The starting design was a 119-residue nanobody (VHH), modelled against a largely helical surface of a carboxymuconolactone decarboxylase-like domain-containing protein from Methanobacteriaceae.

Target sequence: MNTAHENCKINVEEILKKINSYFGFVPKIFQVLSENPPALKVYFDKVEVMMVDDTLPPLTKEFVSIGAAAALGSPHCLNTHLEVASEFGATNEQLLLAIILGTTIAETTALSKSLRVYDEFKKD

Starting nanobody: QVQLQESGGGLVQAGGSLRLSCAASGSTDNIRANGWYRQAPGKLRELVAAIIVLSSPYYADSVKGRFTISRDNAKNTVYLQMNSLKAEDTAVYYCNAIQKIGREKTSYWGQGTQVTVSS

Modelled complex:
């Protein structure tokens, strides 16, 4: 019995080639995911949908990604999005502001949690 | 090791259209980004449109809705379709390619093609 599944094959090599063109290398997460081709495809397809979506301007999406990467402390992700934002015409002043906004949110979260503990500690 | 050659410039009346082409040759693996820039006399070079692997295209506000960037991977050629041209679009147009291999990022430029819009 022929089914649609026989015509829908996962081309791991094609997925990794796109990733390589974007990053200049294949990050470890994708190398390991490629050992389970369905998992790689599902993950990559989600990322690709978000990257090609035009609800937000492409530079706006890069600023969101820069802020998130900065807050999470993800240097390879941060560097790639800084480069891509610059290739879309972002100024160094804009890139630095995006980093500062992201890290300020992370700092505020850590400070808020710590000061709540300190305030409780002081009640004794 | 990437060579870029623009073509398709010329003289056109306001309201007209032109299609610029940028043919890439040489070691064209791993091109992450293609862009069109323009430079009018006495002005700084400005990004007009860009296309990046896995991303939607970028357009400067001054050309949105009038210009379209596209890429034909089989021909290693990037196009800029310019419609509803205005006098302020007069400039030398340069194509750009950015190649990313590992940590190494290399920018390549064409020699430019003149676009002149007259009324």
């Amino acid at each position: 019995m022929n089914t649609a599944h026989e015509n829908c094959k996962i081309n791991v090599e094609e997925i990794l080639k796109k990733i390589n063109s974007y990053f200049g290398f294949v990050p470890k997460i994708f190398q390991v995911l490629s050992e389970n081709p369905p998992a790689l495809k599902v993950y990559f397809d989600k990322v690709e949908v978000m990257m090609v979506d035009d609800t937000l301007p492409p530079l706006t999406k890069e600023f969101v990604s820069i802020g998130a990467a900065a807050a999470l402390g993800s240097p390879h992700c941060l560097n790639t999005h800084l480069e891509v934002a610059s290739e879309f015409g972002a100024t160094n002043e804009q890139l630095l502001l995006a980093i500062i906004l992201g890290t300020t949110i992370a700092e505020t979260t850590a400070l808020s949690k710590s000061l709540r503990v300190y305030d409780e500690f002081k009640k004794d | 090791q990437v060579q870029l050659q623009e073509s398709g410039g010329g003289l056109v009346q306001a309201g007209g259209s032109l299609r610029l082409s940028c043919a890439a040759s040489g070691s064209t693996d791993n091109i992450r980004a293609n862009g069109w820039y323009r430079q009018a006399p006495g002005k700084l070079r400005e990004l007009v449109a860009a296309i990046i692997v896995l991303s939607s295209p970028y357009y400067a506000d001054s050309v949105k809705g009038r210009f379209t960037i596209s890429r034909d991977n089989a021909k290693n050629t990037v196009y800029l379709q310019m419609n509803s041209l205005k006098a302020e679009d007069t400039a030398v147009y340069y194509c750009n390619a950015i190649q990313k291999i590992g940590r190494e990022k290399t920018s390549y430029w064409g020699q430019g093609t003149q676009v002149t819009v007259s009324s």

Residues are numbered sequentially along each chain, not by an antibody scheme. All structures, and every gain or loss of binding, were computed rather than measured.

The binder's L47, A50, I52 and Y58 gathered around target F88, while its L54 lay among target K18, Y22, F44, E48 and M51. The acidic target pair E83 and E87 formed salt bridges with R32 of CDR1 and with K100 and K105 of CDR3. This design was the first running best.

## Variant 1

The binder edits were N30->F, S56->R and G102->T. N30 had grazed target N20 and S21, S56 had rested on target V52, and G102 had shared a backbone hydrogen bond with target G24.

Predicted affinity fell sharply, and the edits were dropped. No reliable pose emerged, so contacts could not explain the loss. All three edits added bulk, and any of them might have crowded the interface.

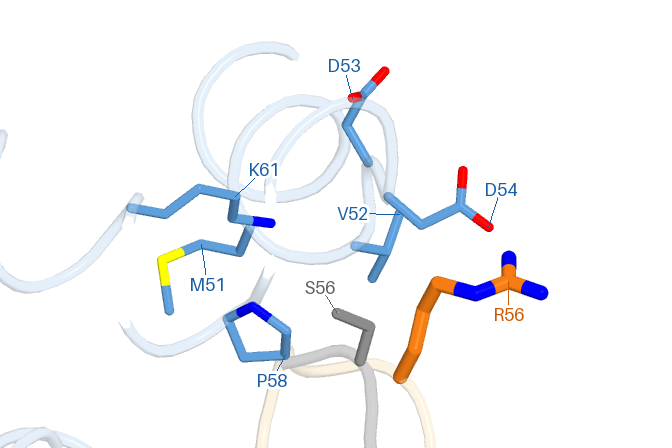
Binder edit S56->R, with the old side chain gray, the new one orange, and target residues including M51, V52 and K61 blue. Each close-up shows one of several predicted models, with close polar atoms joined by dashes; the text follows the consensus of the predictions, so the two can differ.

## Variant 2

The edit I98->K changed a CDR3 residue that had packed against target E87.

The modelled interaction got weaker, so I98 stayed. The variant could not be placed with confidence. Although lysine beside glutamate suggests a salt bridge, this position may have depended more on isoleucine's compact, nonpolar shape.

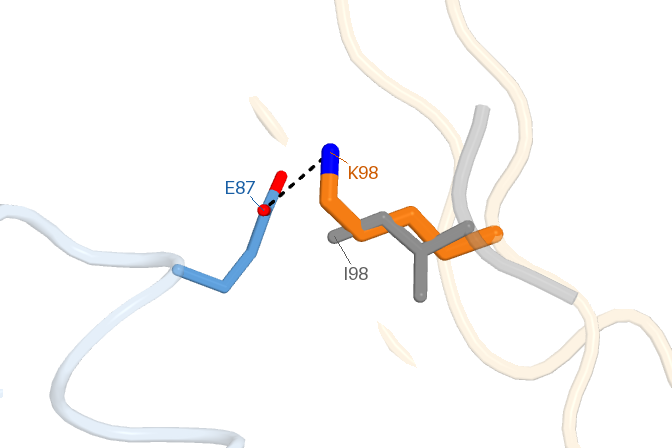
Binder edit I98->K beside target E87.

## Variant 3

In CDR2, S56->Q lengthened the small polar side chain that had rested on target V52.

The edit was predicted to be tolerated, with no clear gain, and was not kept. Glutamine touched target V52, D54 and P58 and hydrogen-bonded to K61, while its backbone bonded to that of target M51. Contact with target Y22 passed from binder L54 to I52. The cost of ordering a long, flexible side chain may have offset the new bonds.

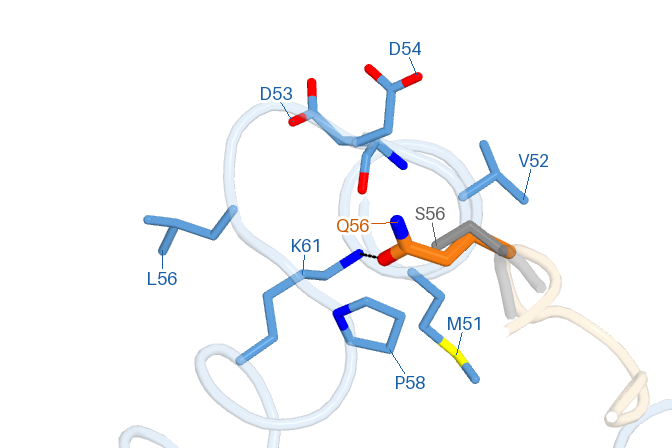
Binder edit S56->Q among target M51, V52, D54, P58 and K61.

## Variant 4

The CDR3 edit K105->R exchanged one positive residue for another. Lysine had formed a salt bridge with target E87.

Predicted affinity rose, and this variant became the running best. Arginine kept the salt bridge, packed against target E83 and E87, and hydrogen-bonded to target S86. Its broad guanidinium group probably engaged more of this acidic helix than lysine's amino group could.

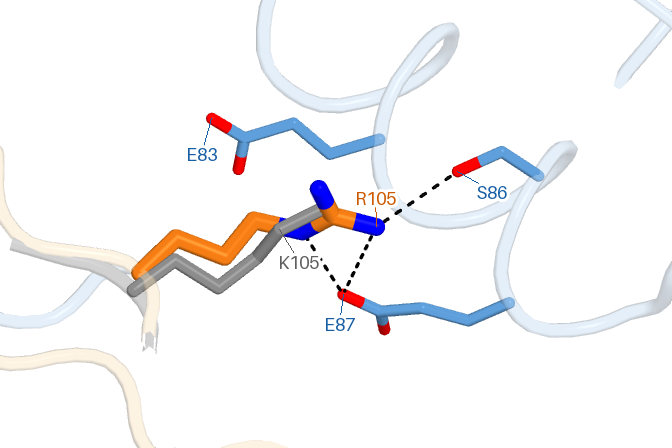
Binder edit K105->R with target E83, S86 and E87.

## Variant 5

This variant combined A33->F, S55->R and R105->E. Binder A33 had touched target E87, S55 had only brushed target M51, V52, P58 and F88, and R105 had engaged target E83, S86 and E87.

The combination was predicted to impair binding and was discarded. R55 reached target Y22, M51 and F88 and formed a salt bridge with E62, and F33 still touched target E87. However, E105 put negative charge near target E83 and E87, and binder R32 and L47 lost their packing against target V84 and F88, respectively. Repulsion was a plausible cause, though it was not tested alone.

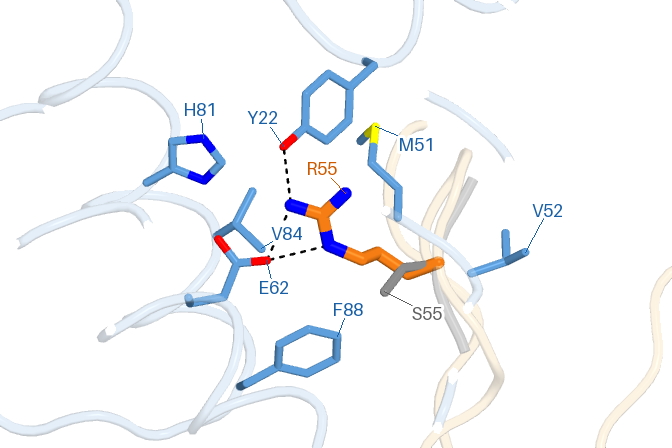
Binder edit S55->R among target Y22, M51, E62 and F88.

## Variant 6

The edit Y58->F removed the hydroxyl from a CDR2 ring that had lain against target F88.

Predicted affinity was essentially unchanged, and the running best kept its tyrosine. Phenylalanine packed against target P58 and F88, suggesting that the ring did the useful work and the hydroxyl was dispensable.

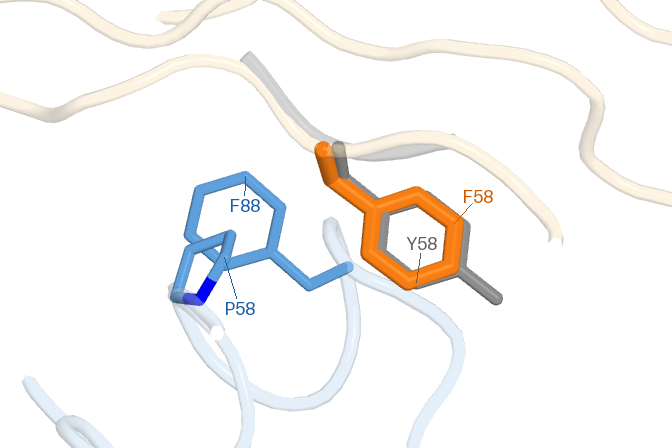
Binder edit Y58->F beside target P58 and F88.

## Variant 7

The binder received S55->R, S56->G and G102->N. Both serines had made glancing contacts around target M51, V52, P58 and F88, and G102 had bonded to the backbone of target G24.

These edits were predicted to be severely damaging, and none was retained. Without a dependable pose, the cause remained unclear. Adding a glycine to one loop and removing one from another could have altered the shape of either.

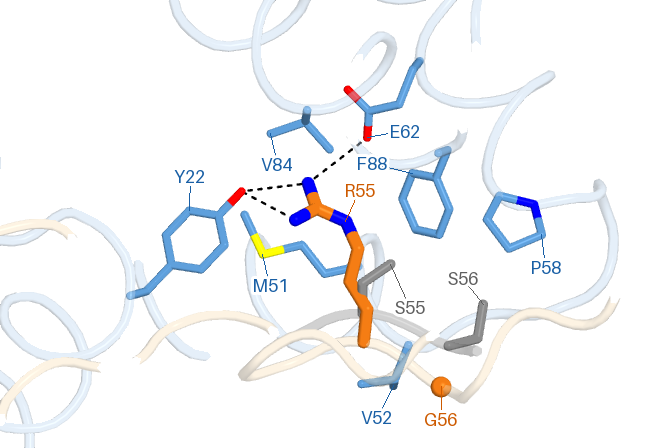
Binder edits S55->R and S56->G with target Y22, M51, V52, E62 and F88.

## Variant 8

The single edit S55->D placed an acid where the binder's serine had lightly touched target M51, V52, P58 and F88.

It was predicted to weaken binding, so S55 remained. Aspartate packed against target M51 and F88 and formed a salt bridge with K61, but it also sat near target E62, and binder V53 lost contact with target Y22. Repulsion and the cost of partly burying a charge probably outweighed the salt bridge.

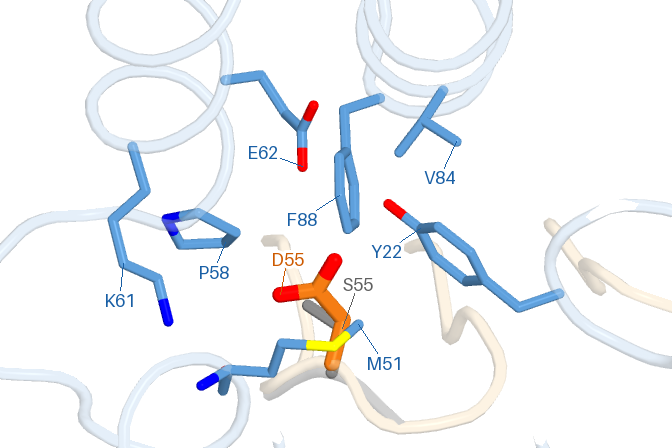
Binder edit S55->D near target M51, K61, E62 and F88.

## Variant 9

Three CDR2 edits came together: L54->F, S56->F and P57->E. In the running best, L54 had packed against target K18, F44 and M51, S56 had skimmed the region around target V52, and P57 had grazed target P58.

The modelled interaction got much weaker, and the running best stood. F54 touched a wider patch, including target I19, Y22 and E48, and F56 lay on target E48, M51 and V52. Binder E57 found no steady partner, and R105 lost its hydrogen bond to target S86. These contacts did not readily explain so large a loss, although two new rings may have strained the loop.

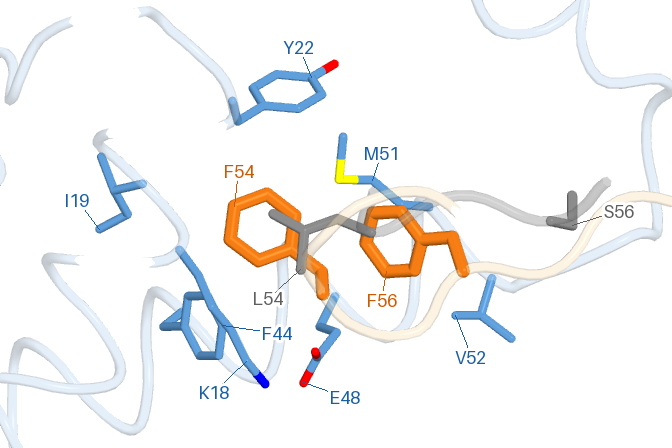
Binder edits L54->F and S56->F against target K18, Y22, F44, E48, M51 and V52.

## Variant 10

The edits were A33->S, V53->I and S56->N. Binder A33 had touched target E87, V53 had packed against target S21 and Y22, and S56 had made only faint contacts, mostly between target M51 and K61.

The set was predicted to improve binding and was carried forward as the running best. S33 hydrogen-bonded to target E87, and I53 added contact with target K18. N56 packed against target V52, D54 and P58 and hydrogen-bonded to K61 and to the target backbone at M51, D53 and L56. Binder R105 lost its packing against E87 but kept the salt bridge. Asparagine's short amide seemed well matched to the target loop, though the gain could not be assigned to one edit.

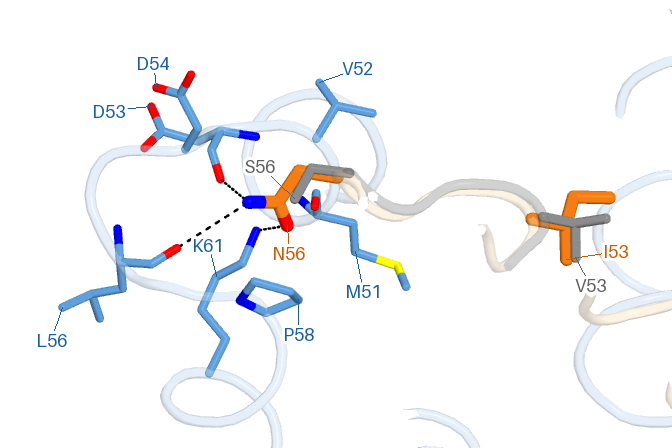
Binder edits S56->N and V53->I, shown with target M51, V52, D53, D54, L56, P58 and K61.

## Variant 11

This variant carried S33->L, N34->S and R105->K. Binder S33 had hydrogen-bonded to target E87, N34 had lacked a steady target contact, and R105 had engaged target E83, S86 and E87.

Predicted affinity fell steeply, and the edits were set aside. No trustworthy pose was found. Leucine could not supply serine's side-chain hydrogen bond, and lysine reversed an earlier favorable edit, so a poorer fit around target E87 was one possible cause.

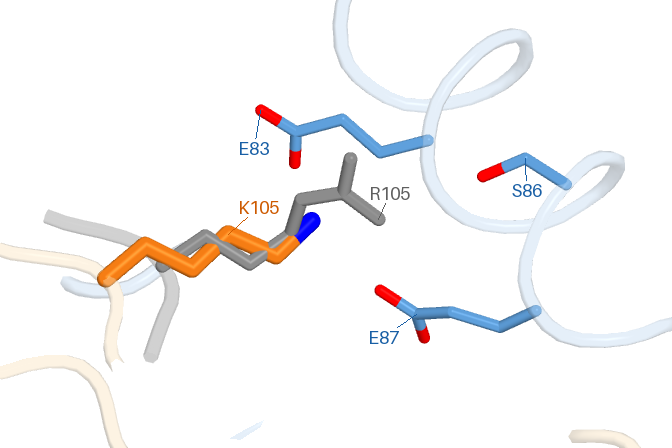
Binder edit R105->K, laid onto the earlier design's pose, with target E83, S86 and E87.

## Variant 12

CDR2 received I52->M, I53->V and Y58->F. I52 had packed against target V84 and F88, I53 against target K18, S21 and Y22, and Y58 against target P58 and F88.

The modelled interaction got stronger, and all three edits entered the running best. M52 reached target E87 as well as V84 and F88, V53 touched target K18 and S21, and F58 preserved the ring's contacts. Flexible methionine may have fitted this surface better than branched isoleucine. It was never tried alone, however, and Y58->F had been neutral only in an earlier background.

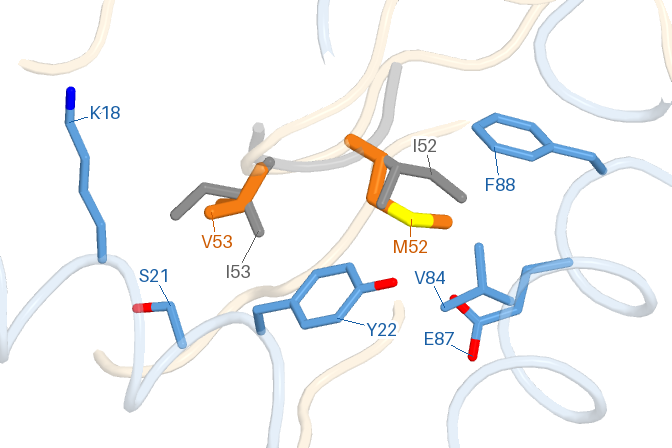
Binder edits I52->M and I53->V with target K18, S21, Y22, V84, E87 and F88.

## Variant 13

The edits were N30->D, N56->G and R105->F. Binder N30 had hydrogen-bonded to target N20, N56 had bonded to target D53, D54, L56 and K61, and R105 had held target E83 and E87.

Together they were predicted to weaken binding greatly, and the running best was unchanged. The complex could not be modelled with confidence. Removing both the amide at 56 and the charge at 105 probably loosened separate polar anchors.

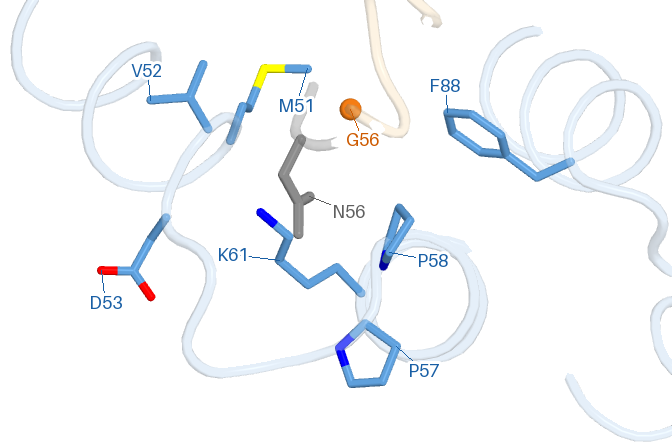
Binder edit N56->G, laid onto the earlier design's pose, near target M51, V52, D53, P58 and K61.

## Variant 14

Here N56->G was made alone. Besides its hydrogen bonds, the binder's asparagine had packed against target V52, D53 and P58.

Predicted affinity fell far below that of the running best, so N56 stayed. Glycine made only a backbone hydrogen bond with target M51. Binder M52 and V53 gained contact with target Y22, but S55 left target F88, and R105 lost its bond to the backbone of target E83. The asparagine side chain thus appeared to be an important anchor, although glycine's flexibility may have added to the loss.

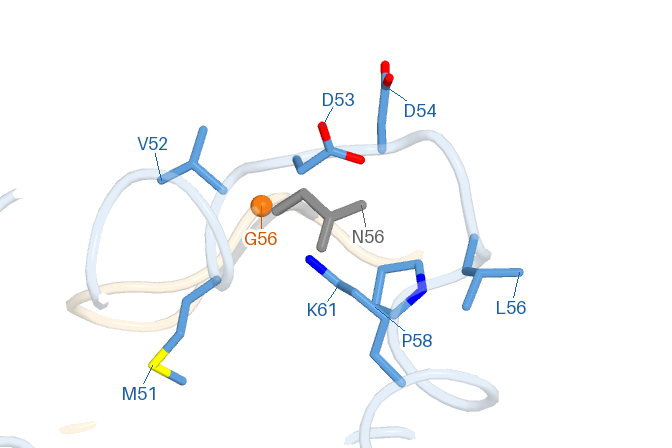
Binder edit N56->G among target M51, V52, D53, D54, L56, P58 and K61.

## Variant 15

The edit L54->Y enlarged a CDR2 residue that had nestled among target Y22, F44, E48 and M51.

It was predicted to be highly damaging and was not adopted. Tyrosine touched target K18, E48 and M51 but no longer Y22 or F44. Its neighbors' contacts shifted too, with binder V53, S55 and N56 losing target K18, F88 and V52, respectively. A rigid ring probably fitted this site less well than leucine, a reading consistent with the variant that contained L54->F.

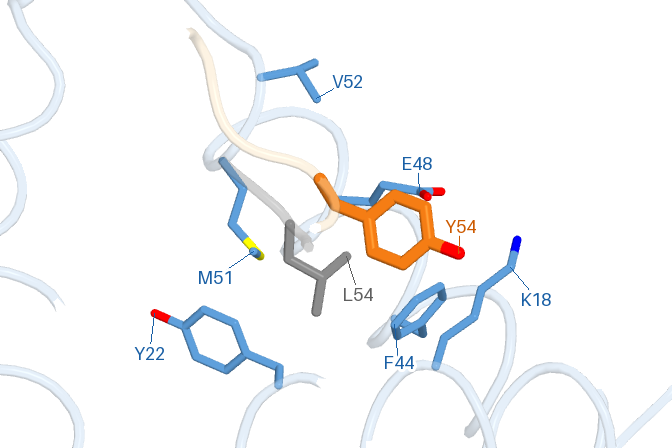
Binder edit L54->Y with target K18, Y22, F44, E48 and M51.

## The resulting design

The best design overall was variant 12, which differed from the start by A33->S, I52->M, S56->N, Y58->F and K105->R. Its predicted binding was far stronger than the starting design's, and its interface was modelled with moderate confidence.

Final nanobody: QVQLQESGGGLVQAGGSLRLSCAASGSTDNIRSNGWYRQAPGKLRELVAAIMVLSNPFYADSVKGRFTISRDNAKNTVYLQMNSLKAEDTAVYYCNAIQKIGRERTSYWGQGTQVTVSS

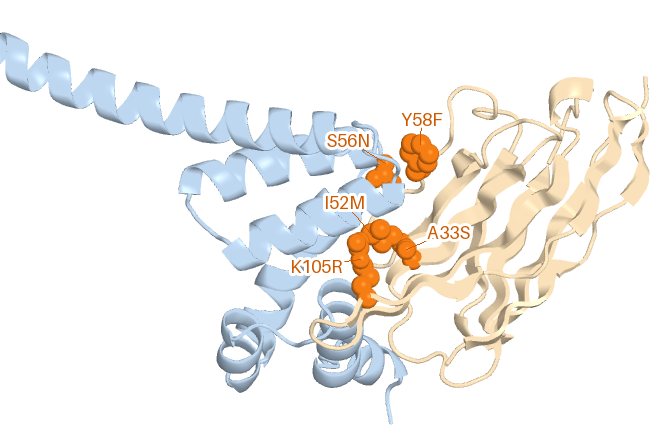
The whole final complex, with the target pale blue, the binder pale orange and side chains that differ from the start as orange spheres.

The predictions favored a binder whose CDR2 combined nonpolar packing with a polar anchor. Binder L47, A50, M52 and a ring at 58, either phenylalanine or tyrosine, surrounded target F88. Leucine at 54 suited the patch formed by target Y22, F44 and M51, serine was the preferred residue tried at 55, and asparagine at 56 hydrogen-bonded to the target loop around D53 and to K61. Target E83 and E87 were best met by positive charges and hydrogen-bond donors: binder R32, S33, K100 and arginine rather than lysine at 105.

Single edits argued against tyrosine at binder position 54, aspartate at 55, glycine at 56 and lysine at 98. Combined edits also cautioned, less directly, against replacing G102, placing arginine at 55, putting arginine or phenylalanine at 56, or removing the positive charge at 105. Extra contacts alone did not ensure higher predicted affinity, which seemed to depend on side chains matching each site in size and charge.